# Tuning a nanobody against a Flavobacteriaceae phosphohexomutase

The target was a phosphohexomutase from Flavobacteriaceae, possibly just one domain of it: MLQRGKERELHNDQALDAIDFTYHSEFKTSYETKANTANKLVHSPYFKTNFIKVENELEKDYSNLDSFVIYMCVSGSLEISHADDTYALNTGETILLPATVNAVKITASQADLLEIYL

The starting binder was a 116-residue nanobody: EVQLVESGGGLVQAGGSLGLSCSASGLTGIILVSGWYRQAPGKQREFVARIITGVLESYADTVKGRFTISRDNAKNTVYLQMNSLKPEDTAVYYCSSLVLLSGQYWGQGTLVTVSS

Here is the predicted structure of the unmutated complex.
């Protein structure tokens, strides 16, 4: 079952350093042109953060990922379906997909989502 | 607990500039999204700008080209530089942070008044 992630502290001291180190303020963002695609924002030795514009329906396959996945809703609202359960994720909310979750379906009319994994 | 404190608000003439800052304290995780919203009297709070991971910036159409969001990760501080201010920009400005695994937090707001 998915977990609503809240007030769990990650061991993220080195992750904060990695964020500082990958900051690129001048680039035009080509990843804003593709809906339903994981657009790379921060990919460091410690964690990966992707930005996804969800439009209508998106399926994610995590069967080859040996990590949990964190979703954070930046704008809009979306639903996450896993194992016949559906979870709403509204702006400002976070949900954690345990590493045992192999696939999810995401539906939204239009929502912006962060996808974070190790 | 997590607290966001805005500063830099005040009275400024139309056409002028003003810089806002928002400092975060009591963090239990990484701030992944920082943003600015504003609320004029009698109106709903509206989005102004956001910055995701210090890289991806988004702006409301009404402020594009005039406002710039930036962030100093070492200080956990987000800034909003407001140029070419108009009376329509008069509002209480709120900062917001979306913190990894912790959720969204809001500041108390800082008043910006743009006189004609």
């Amino acid at each position: 079952m998915l977990q609503r992630g809240k007030e769990r502290e990650l061991h993220n001291d080195q992750a904060l350093d990695a964020i500082d180190f990958t900051y690129h303020s001048e680039f035009k963002t080509s990843y804003e042109t593709k809906a339903n695609t994981a657009n790379k924002l921060v990919h460091s030795p410690y964690f990966k953060t992707n930005f996804i514009k969800v439009e209508n329906e998106l399926e994610k396959d995590y069967s080859n990922l040996d990590s949990f996945v964190i979703y954070m809703c930046v704008s809009g609202s979306l639903e996450i379906s896993h194992a016949d359960d559906t979870y709403a994720l509204n702006t400002g909310e976070t949900i954690l997909l345990p590493a045992t979750v192999n696939a999810v379906k995401i539906t939204a009319s239009q929502a912006d989502l962060l996808e974070i994994y190790l | 607990e997590v607290q966001l404190v805005e500063s830099g608000g005040g009275l400024v003439q139309a056409g002028g500039s003003l810089g806002l800052s928002c400092s975060a304290s009591g963090l239990t995780g990484i701030i992944l999204v920082s943003g600015w919203y504003r609320q004029a009297p009698g109106k709903q709070r509206e989005f102004v700008a956001r910055i995701i991971t210090g890289v991806l910036e988004s702006y409301a159409d009404t402020v594009k080209g005039r406002f710039t969001i930036s962030r100093d990760n070492a200080k956990n501080t987000v800034y909003l530089q407001m140029n070419s201010l108009k009376p329509e920009d008069t509002a209480v400005y709120y900062c917001s942070s979306l913190v990894l695994l912790s959720g969204q937090y809001w500041g108390q707001g800082t008043l910006v008044t743009v006189s004609s």

The site lay mostly across the target's strands, where hydrophobic L41, F51, I70, M72, V74, L96 and L114 mixed with polar K53, T94 and D112. Loops and the helical L16 completed it. Residues are numbered sequentially along each chain, not by an antibody scheme.

All structures and outcomes here came from a prediction model, and real binding may differ. Each candidate was built from, and compared with, the best design so far, called the baseline.

## 1. T53V

In the binder's CDR2, T53 rested against the target's V42. With valine there, predicted binding was about the same, and the baseline stood. V53 reached L41 as well as V42, but the pose shifted and the binder's L32 lost the target's I116, perhaps an even trade.

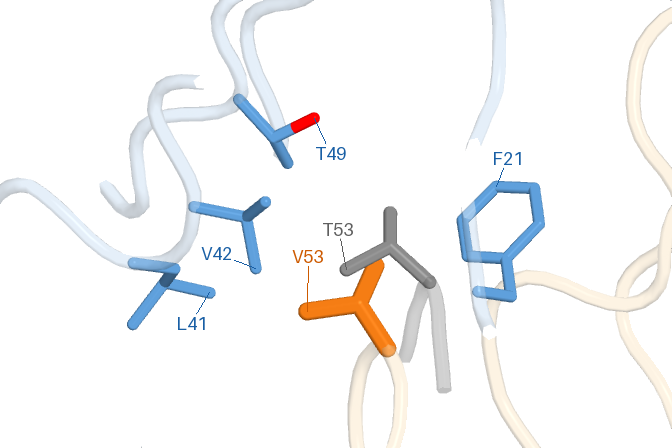
T53V near target F21, L41, V42 and T49, with the old side chain gray, the new one orange and target residues blue. Here and below, any dashes link polar atoms that lie close in one sampled model; only those that persist from model to model count as bonds in the text.

## 2. L56R

This replacement put arginine at CDR2's L56, which lay against the target's Y31 and F51. The candidate was predicted to bind far more weakly and was dropped. It had no reliable placement on the target. A charged side chain probably suited that aromatic patch less well than leucine.

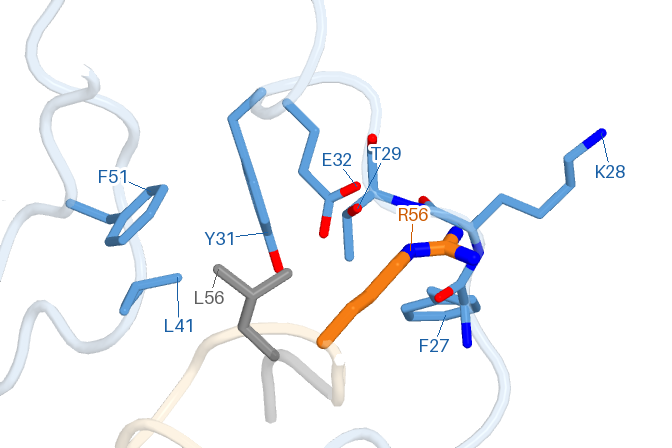
L56R laid onto the baseline pose, near target Y31, L41 and F51.

## 3. E57P

Next door in CDR2, E57 had no consistent partner on the target. Proline made predicted binding much weaker, leaving the baseline unchanged. No dependable pose emerged, and contacts did not explain why. Proline restricts the backbone and lacks an amide hydrogen, so it may have distorted the segment carrying binder L56.

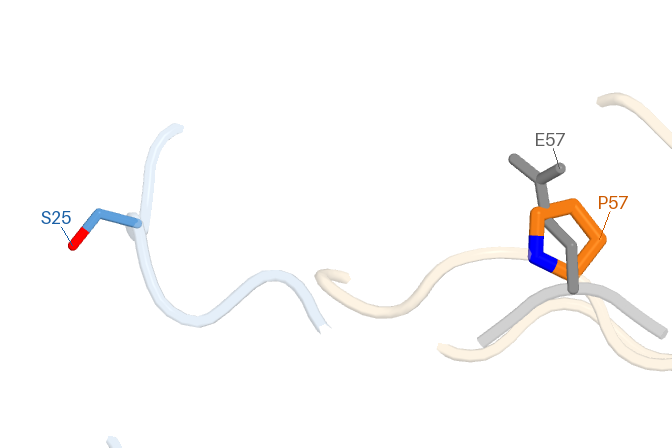
E57P beside target S25.

## 4. L32M

L32, in CDR1, touched the target's L114 and I116. The methionine candidate was predicted to bind far more tightly and became the baseline. M32 met the target's M72 and I116, while binder T53 let go of V42. Longer, unbranched and still hydrophobic, methionine probably fitted this nonpolar surface more easily.

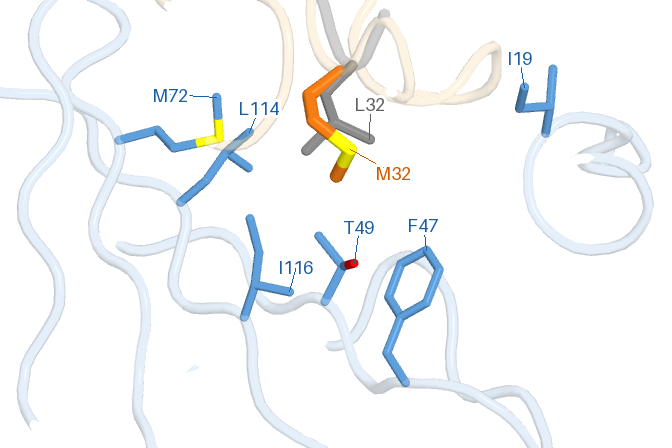
L32M among target I19, F47, T49, M72, L114 and I116.

## 5. I30G/L101F

CDR1's I30 now leaned on the target's I19, F21 and F47. CDR3's L101 touched target I70 and formed backbone-to-backbone hydrogen bonds with K6 and E7. Together, the replacements were predicted to tighten binding, and both were carried forward.

G30 made no steady contact, whereas F101 settled among the target's G5, I70, T94 and L96, with a backbone hydrogen bond to T94. The pose shifted: binder M32 and T53 gained target L114, and binder L98 gained V74. Lost were the binder–target pairs M32–I116, R50–V74 and L100–I70. The ring may have filled its niche better, or glycine may have let the binder reseat; this candidate could not separate the two.

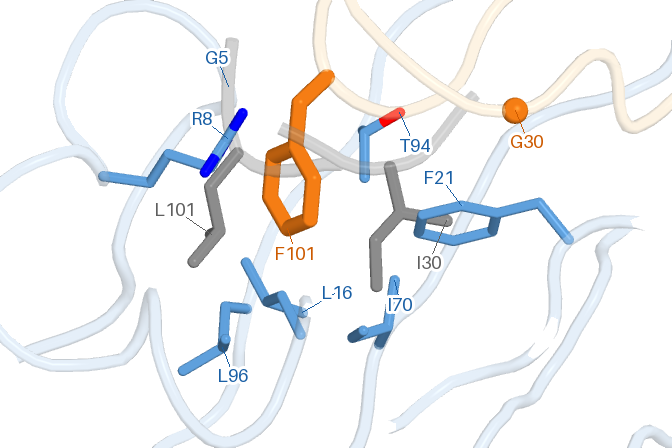
I30G/L101F with target G5, R8, L16, F21, I70, T94 and L96.

## 6. I31Q/R50F

I31 in CDR1 had no regular contact, and R50 in CDR2 only grazed the target's V74 and D112. Predicted binding was far weaker with this pair, which was discarded. The model could not place the candidate with confidence. Removing a positive charge near D112 or disturbing CDR1's shape could each have been responsible.

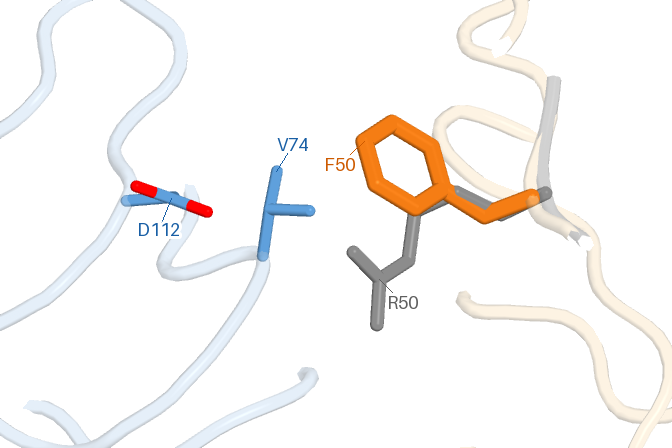
R50F laid onto the baseline pose, beside target V74 and D112.

## 7. L56R

In the current baseline, binder L56 touched the target's L41 as well as Y31 and F51. Arginine was again predicted to bind much more weakly and was not kept. With no convincing pose on either background, the likeliest reading was that this patch favored a nonpolar partner.

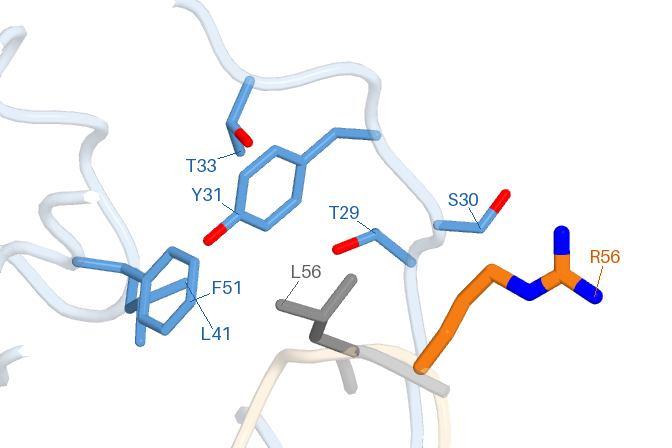
L56R near target Y31, T33, L41 and F51.

## 8. T53Y/V55Q

Within CDR2, T53 sat against the target's L114, and V55 against L41 and V42. Predicted binding was essentially unchanged, so the baseline stayed.

Y53 lay against target F21, L41, V42 and F47 and hydrogen-bonded to D20's backbone, while Q55 met Y23, K28 and L41. Binder R50 gained a salt bridge with target D112, but binder L56 lost L41. The new contacts apparently only made up for those surrendered.

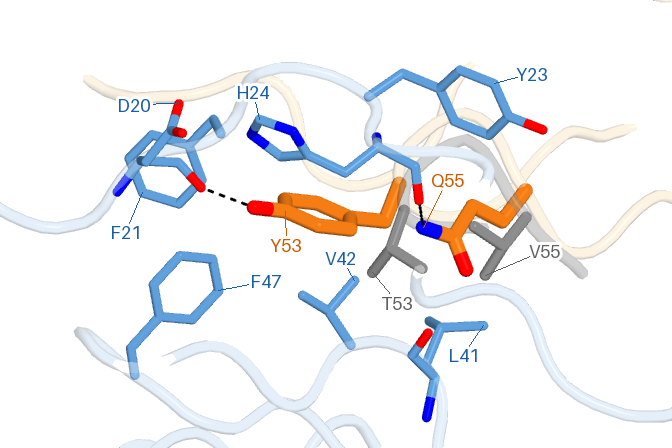
T53Y/V55Q among target D20, F21, Y23, L41, V42 and F47.

## 9. G30M/L56A

The binder's G30 had no stable partner, while its L56 covered the target's Y31, L41 and F51. This candidate was predicted to bind far more weakly and was set aside. Its pose was uncertain. Alanine was plausibly too short for the hydrophobic patch, though added bulk at position 30 may also have mattered.

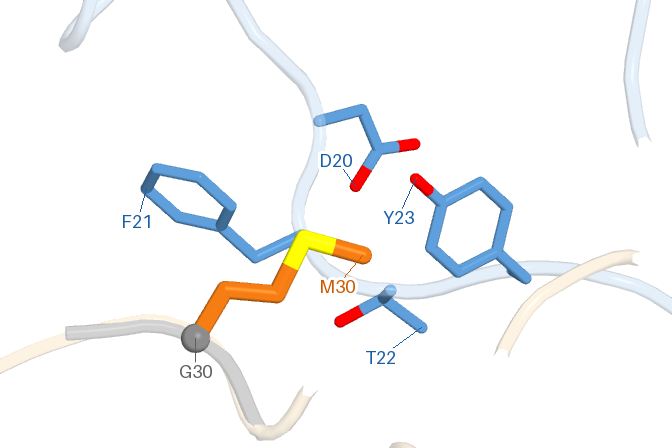
G30M laid onto the baseline pose, near target D20, F21, T22 and Y23.

## 10. E57P

By now, binder E57 brushed the target's K28. Proline once more gave much weaker predicted binding and was rejected. No trustworthy pose resulted. Since the first E57P had no steady contact to lose, backbone strain seemed a likelier cause than losing K28.

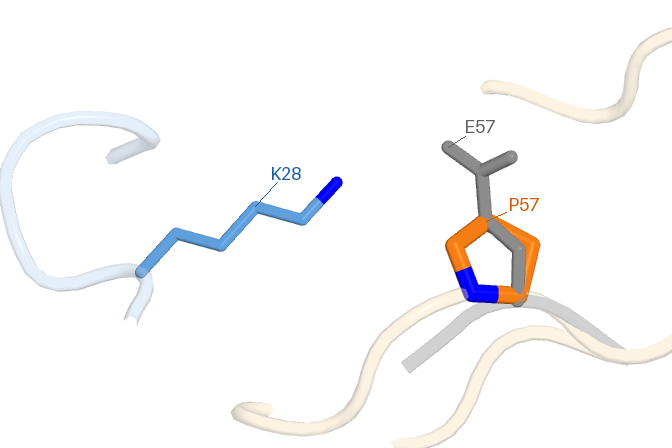
E57P laid onto the baseline pose, beside target K28.

## 11. F101V

CDR3's F101 nestled among the target's G5, I70, T94 and L96, with its backbone hydrogen bond to T94. The valine candidate was predicted to bind far more weakly, so phenylalanine stayed.

V101 touched only target L10. The binder–target pairs M32–I116, R50–V74 and L100–I70 returned, while M32–L114, T53–L114 and L98–T91 disappeared. This partial reversal of candidate 5 suggested that a large side chain here helped hold the newer pose.

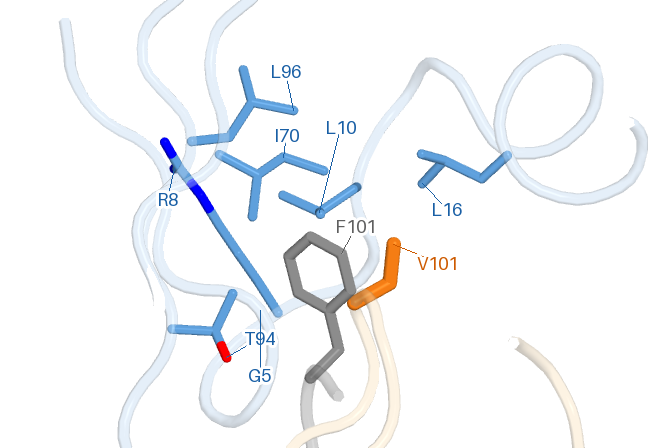
F101V with target G5, R8, L10, I70, T94 and L96.

## 12. G30F/Q104N

G30 in CDR1 lacked a lasting contact, and Q104 in CDR3 skimmed the target's T91 and G92. The pair weakened predicted binding and was not adopted.

F30 reached target A15, L16, I19 and F47, N104 just grazed G92, and binder L98 lost T91. The ring's contacts may have come at the expense of CDR3's fit, although the shorter side chain at 104 could also have been the cause.

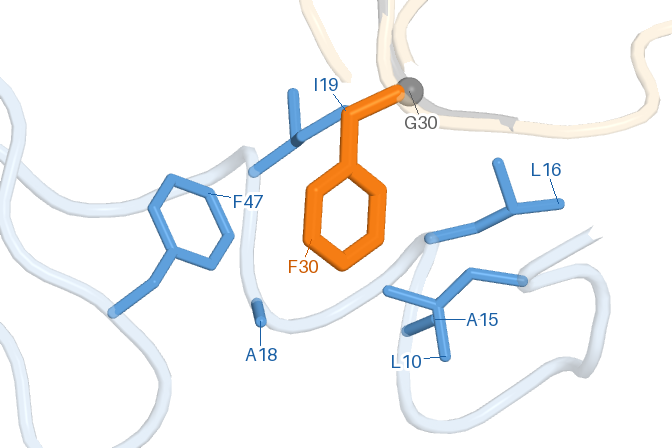
G30F with the old binder laid onto the new pose, near target A15, L16, I19 and F47.

## 13. S58E

CDR2's S58 made no consistent contact with the target. With glutamate, the binder was predicted to bind more tightly, and this became the baseline.

E58 formed a salt bridge with the target's K53, and binder R50 formed one with D112. Like charges also came close, E58 to D112 and R50 to K53. The attractions apparently outweighed the repulsions, as the binder's charged pair complemented the target's.

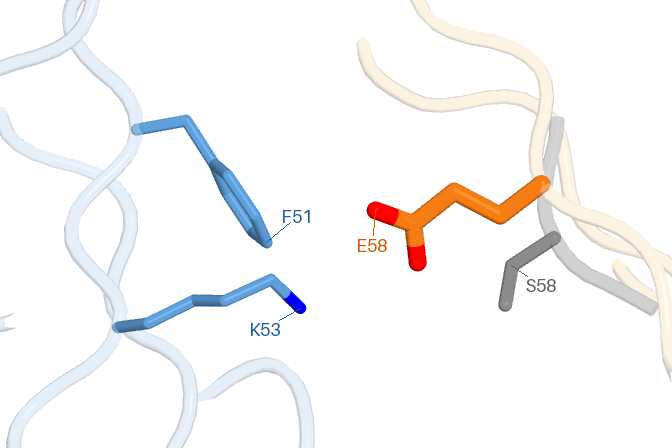
S58E beside target F51 and K53.

## 14. L98G

In CDR3, L98 spanned the target's M72, V74, T91 and G92. Predicted binding was far weaker with glycine, and leucine was retained. The candidate found no well-defined pose. Removing the side chain probably left a gap over M72 and V74 and may have loosened the loop.

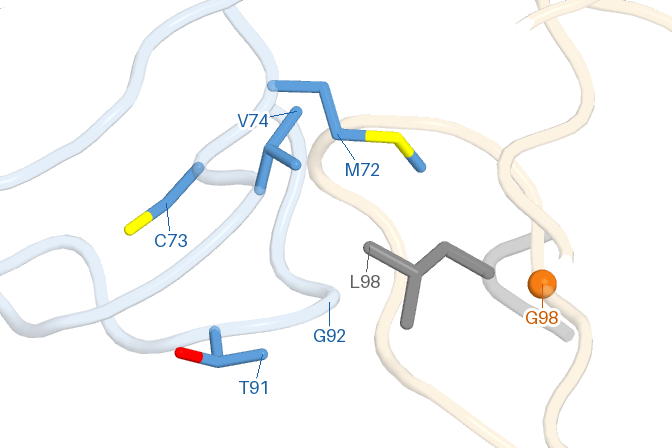
L98G laid onto the baseline pose, near target M72, V74, T91 and G92.

## 15. T53V/V55I

Binder T53 contacted the target's Y23 and L114, while binder V55 lightly touched F27, K28, T29, L41 and V42. The candidate was predicted to bind about as tightly as the baseline, which remained. V53 kept both partners and added target L41, and I55 rested on F27. As in candidates 1 and 8, this part of CDR2 seemed tolerant.

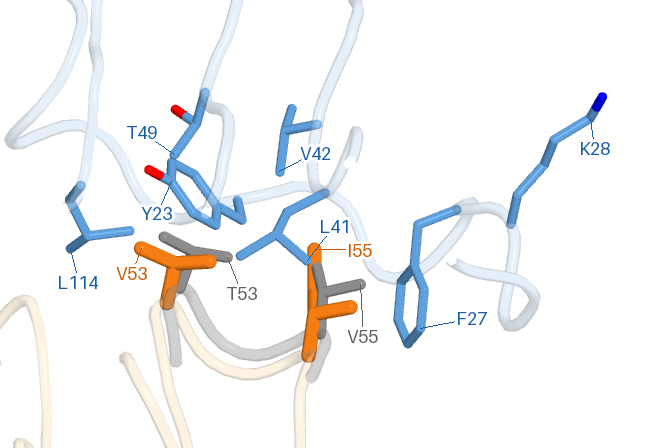
T53V/V55I among target Y23, F27, L41, V42 and L114.

## 16. V33S/F101W

CDR1's V33 touched the target's V74. CDR3's F101 contacted target G5, R8, L16, I70, T94 and L96. These replacements made no clear difference to predicted binding and were not kept.

S33 only skimmed V74. W101 preserved the backbone hydrogen bond to T94 and gained target R4 and I95, but lost R8, L16 and I70's neighbor-free edge was not involved, as I70 stayed in contact. The niche seemed to accept a larger ring, though a gain at one position could have masked a loss at the other.

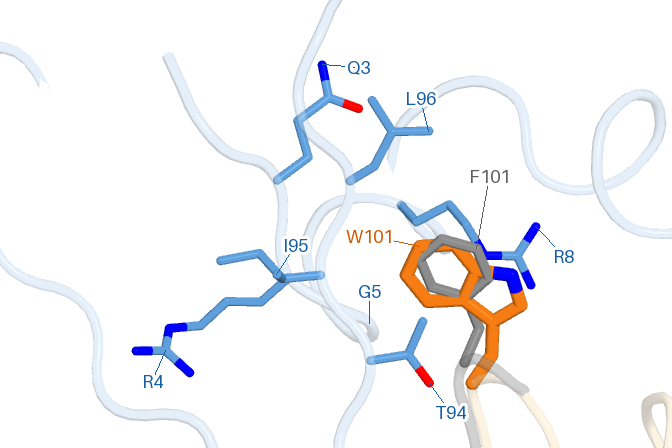
V33S/F101W, showing W101 near target R4, G5, R8, T94, I95 and L96.

## What this target wants

The best design was candidate 13, carrying I30G/L32M/S58E/L101F: EVQLVESGGGLVQAGGSLGLSCSASGLTGGIMVSGWYRQAPGKQREFVARIITGVLEEYADTVKGRFTISRDNAKNTVYLQMNSLKPEDTAVYYCSSLVLFSGQYWGQGTLVTVSS

It was predicted to bind far more tightly than the starting nanobody, with a confidently modelled interface.

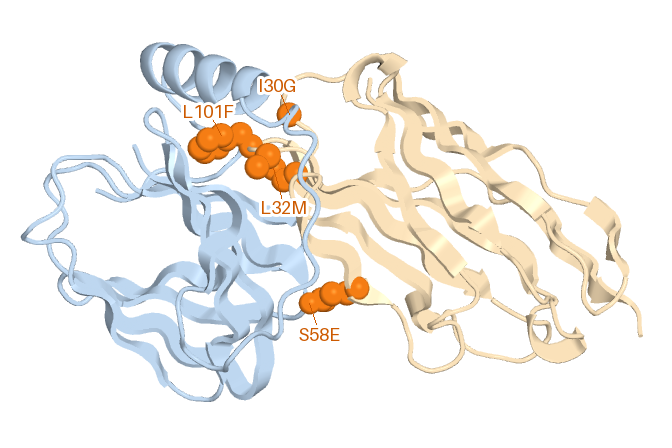
The final complex, with the target pale blue, the binder pale orange and side chains that differ from the start as orange spheres.

The predictions favored a hydrophobic core on the target's strands: binder methionine at 32 against M72 and L114, leucine at 56 against L41 and F51, and leucine at 98 over M72 and V74. Binder V33 and I52, neither tested alone, also touched this surface. Position 101 favored a large aromatic beside the target's I70, T94 and L96. Among the charges, binder E58 and R50 complemented target K53 and D112.

Binder positions 53 and 55 tolerated several side chains without a predicted gain. The predictions argued against arginine at 56, proline at 57, glycine at 98 and valine at 101. Bulk at 30 and phenylalanine at 50 also looked risky, but were tested only alongside other replacements.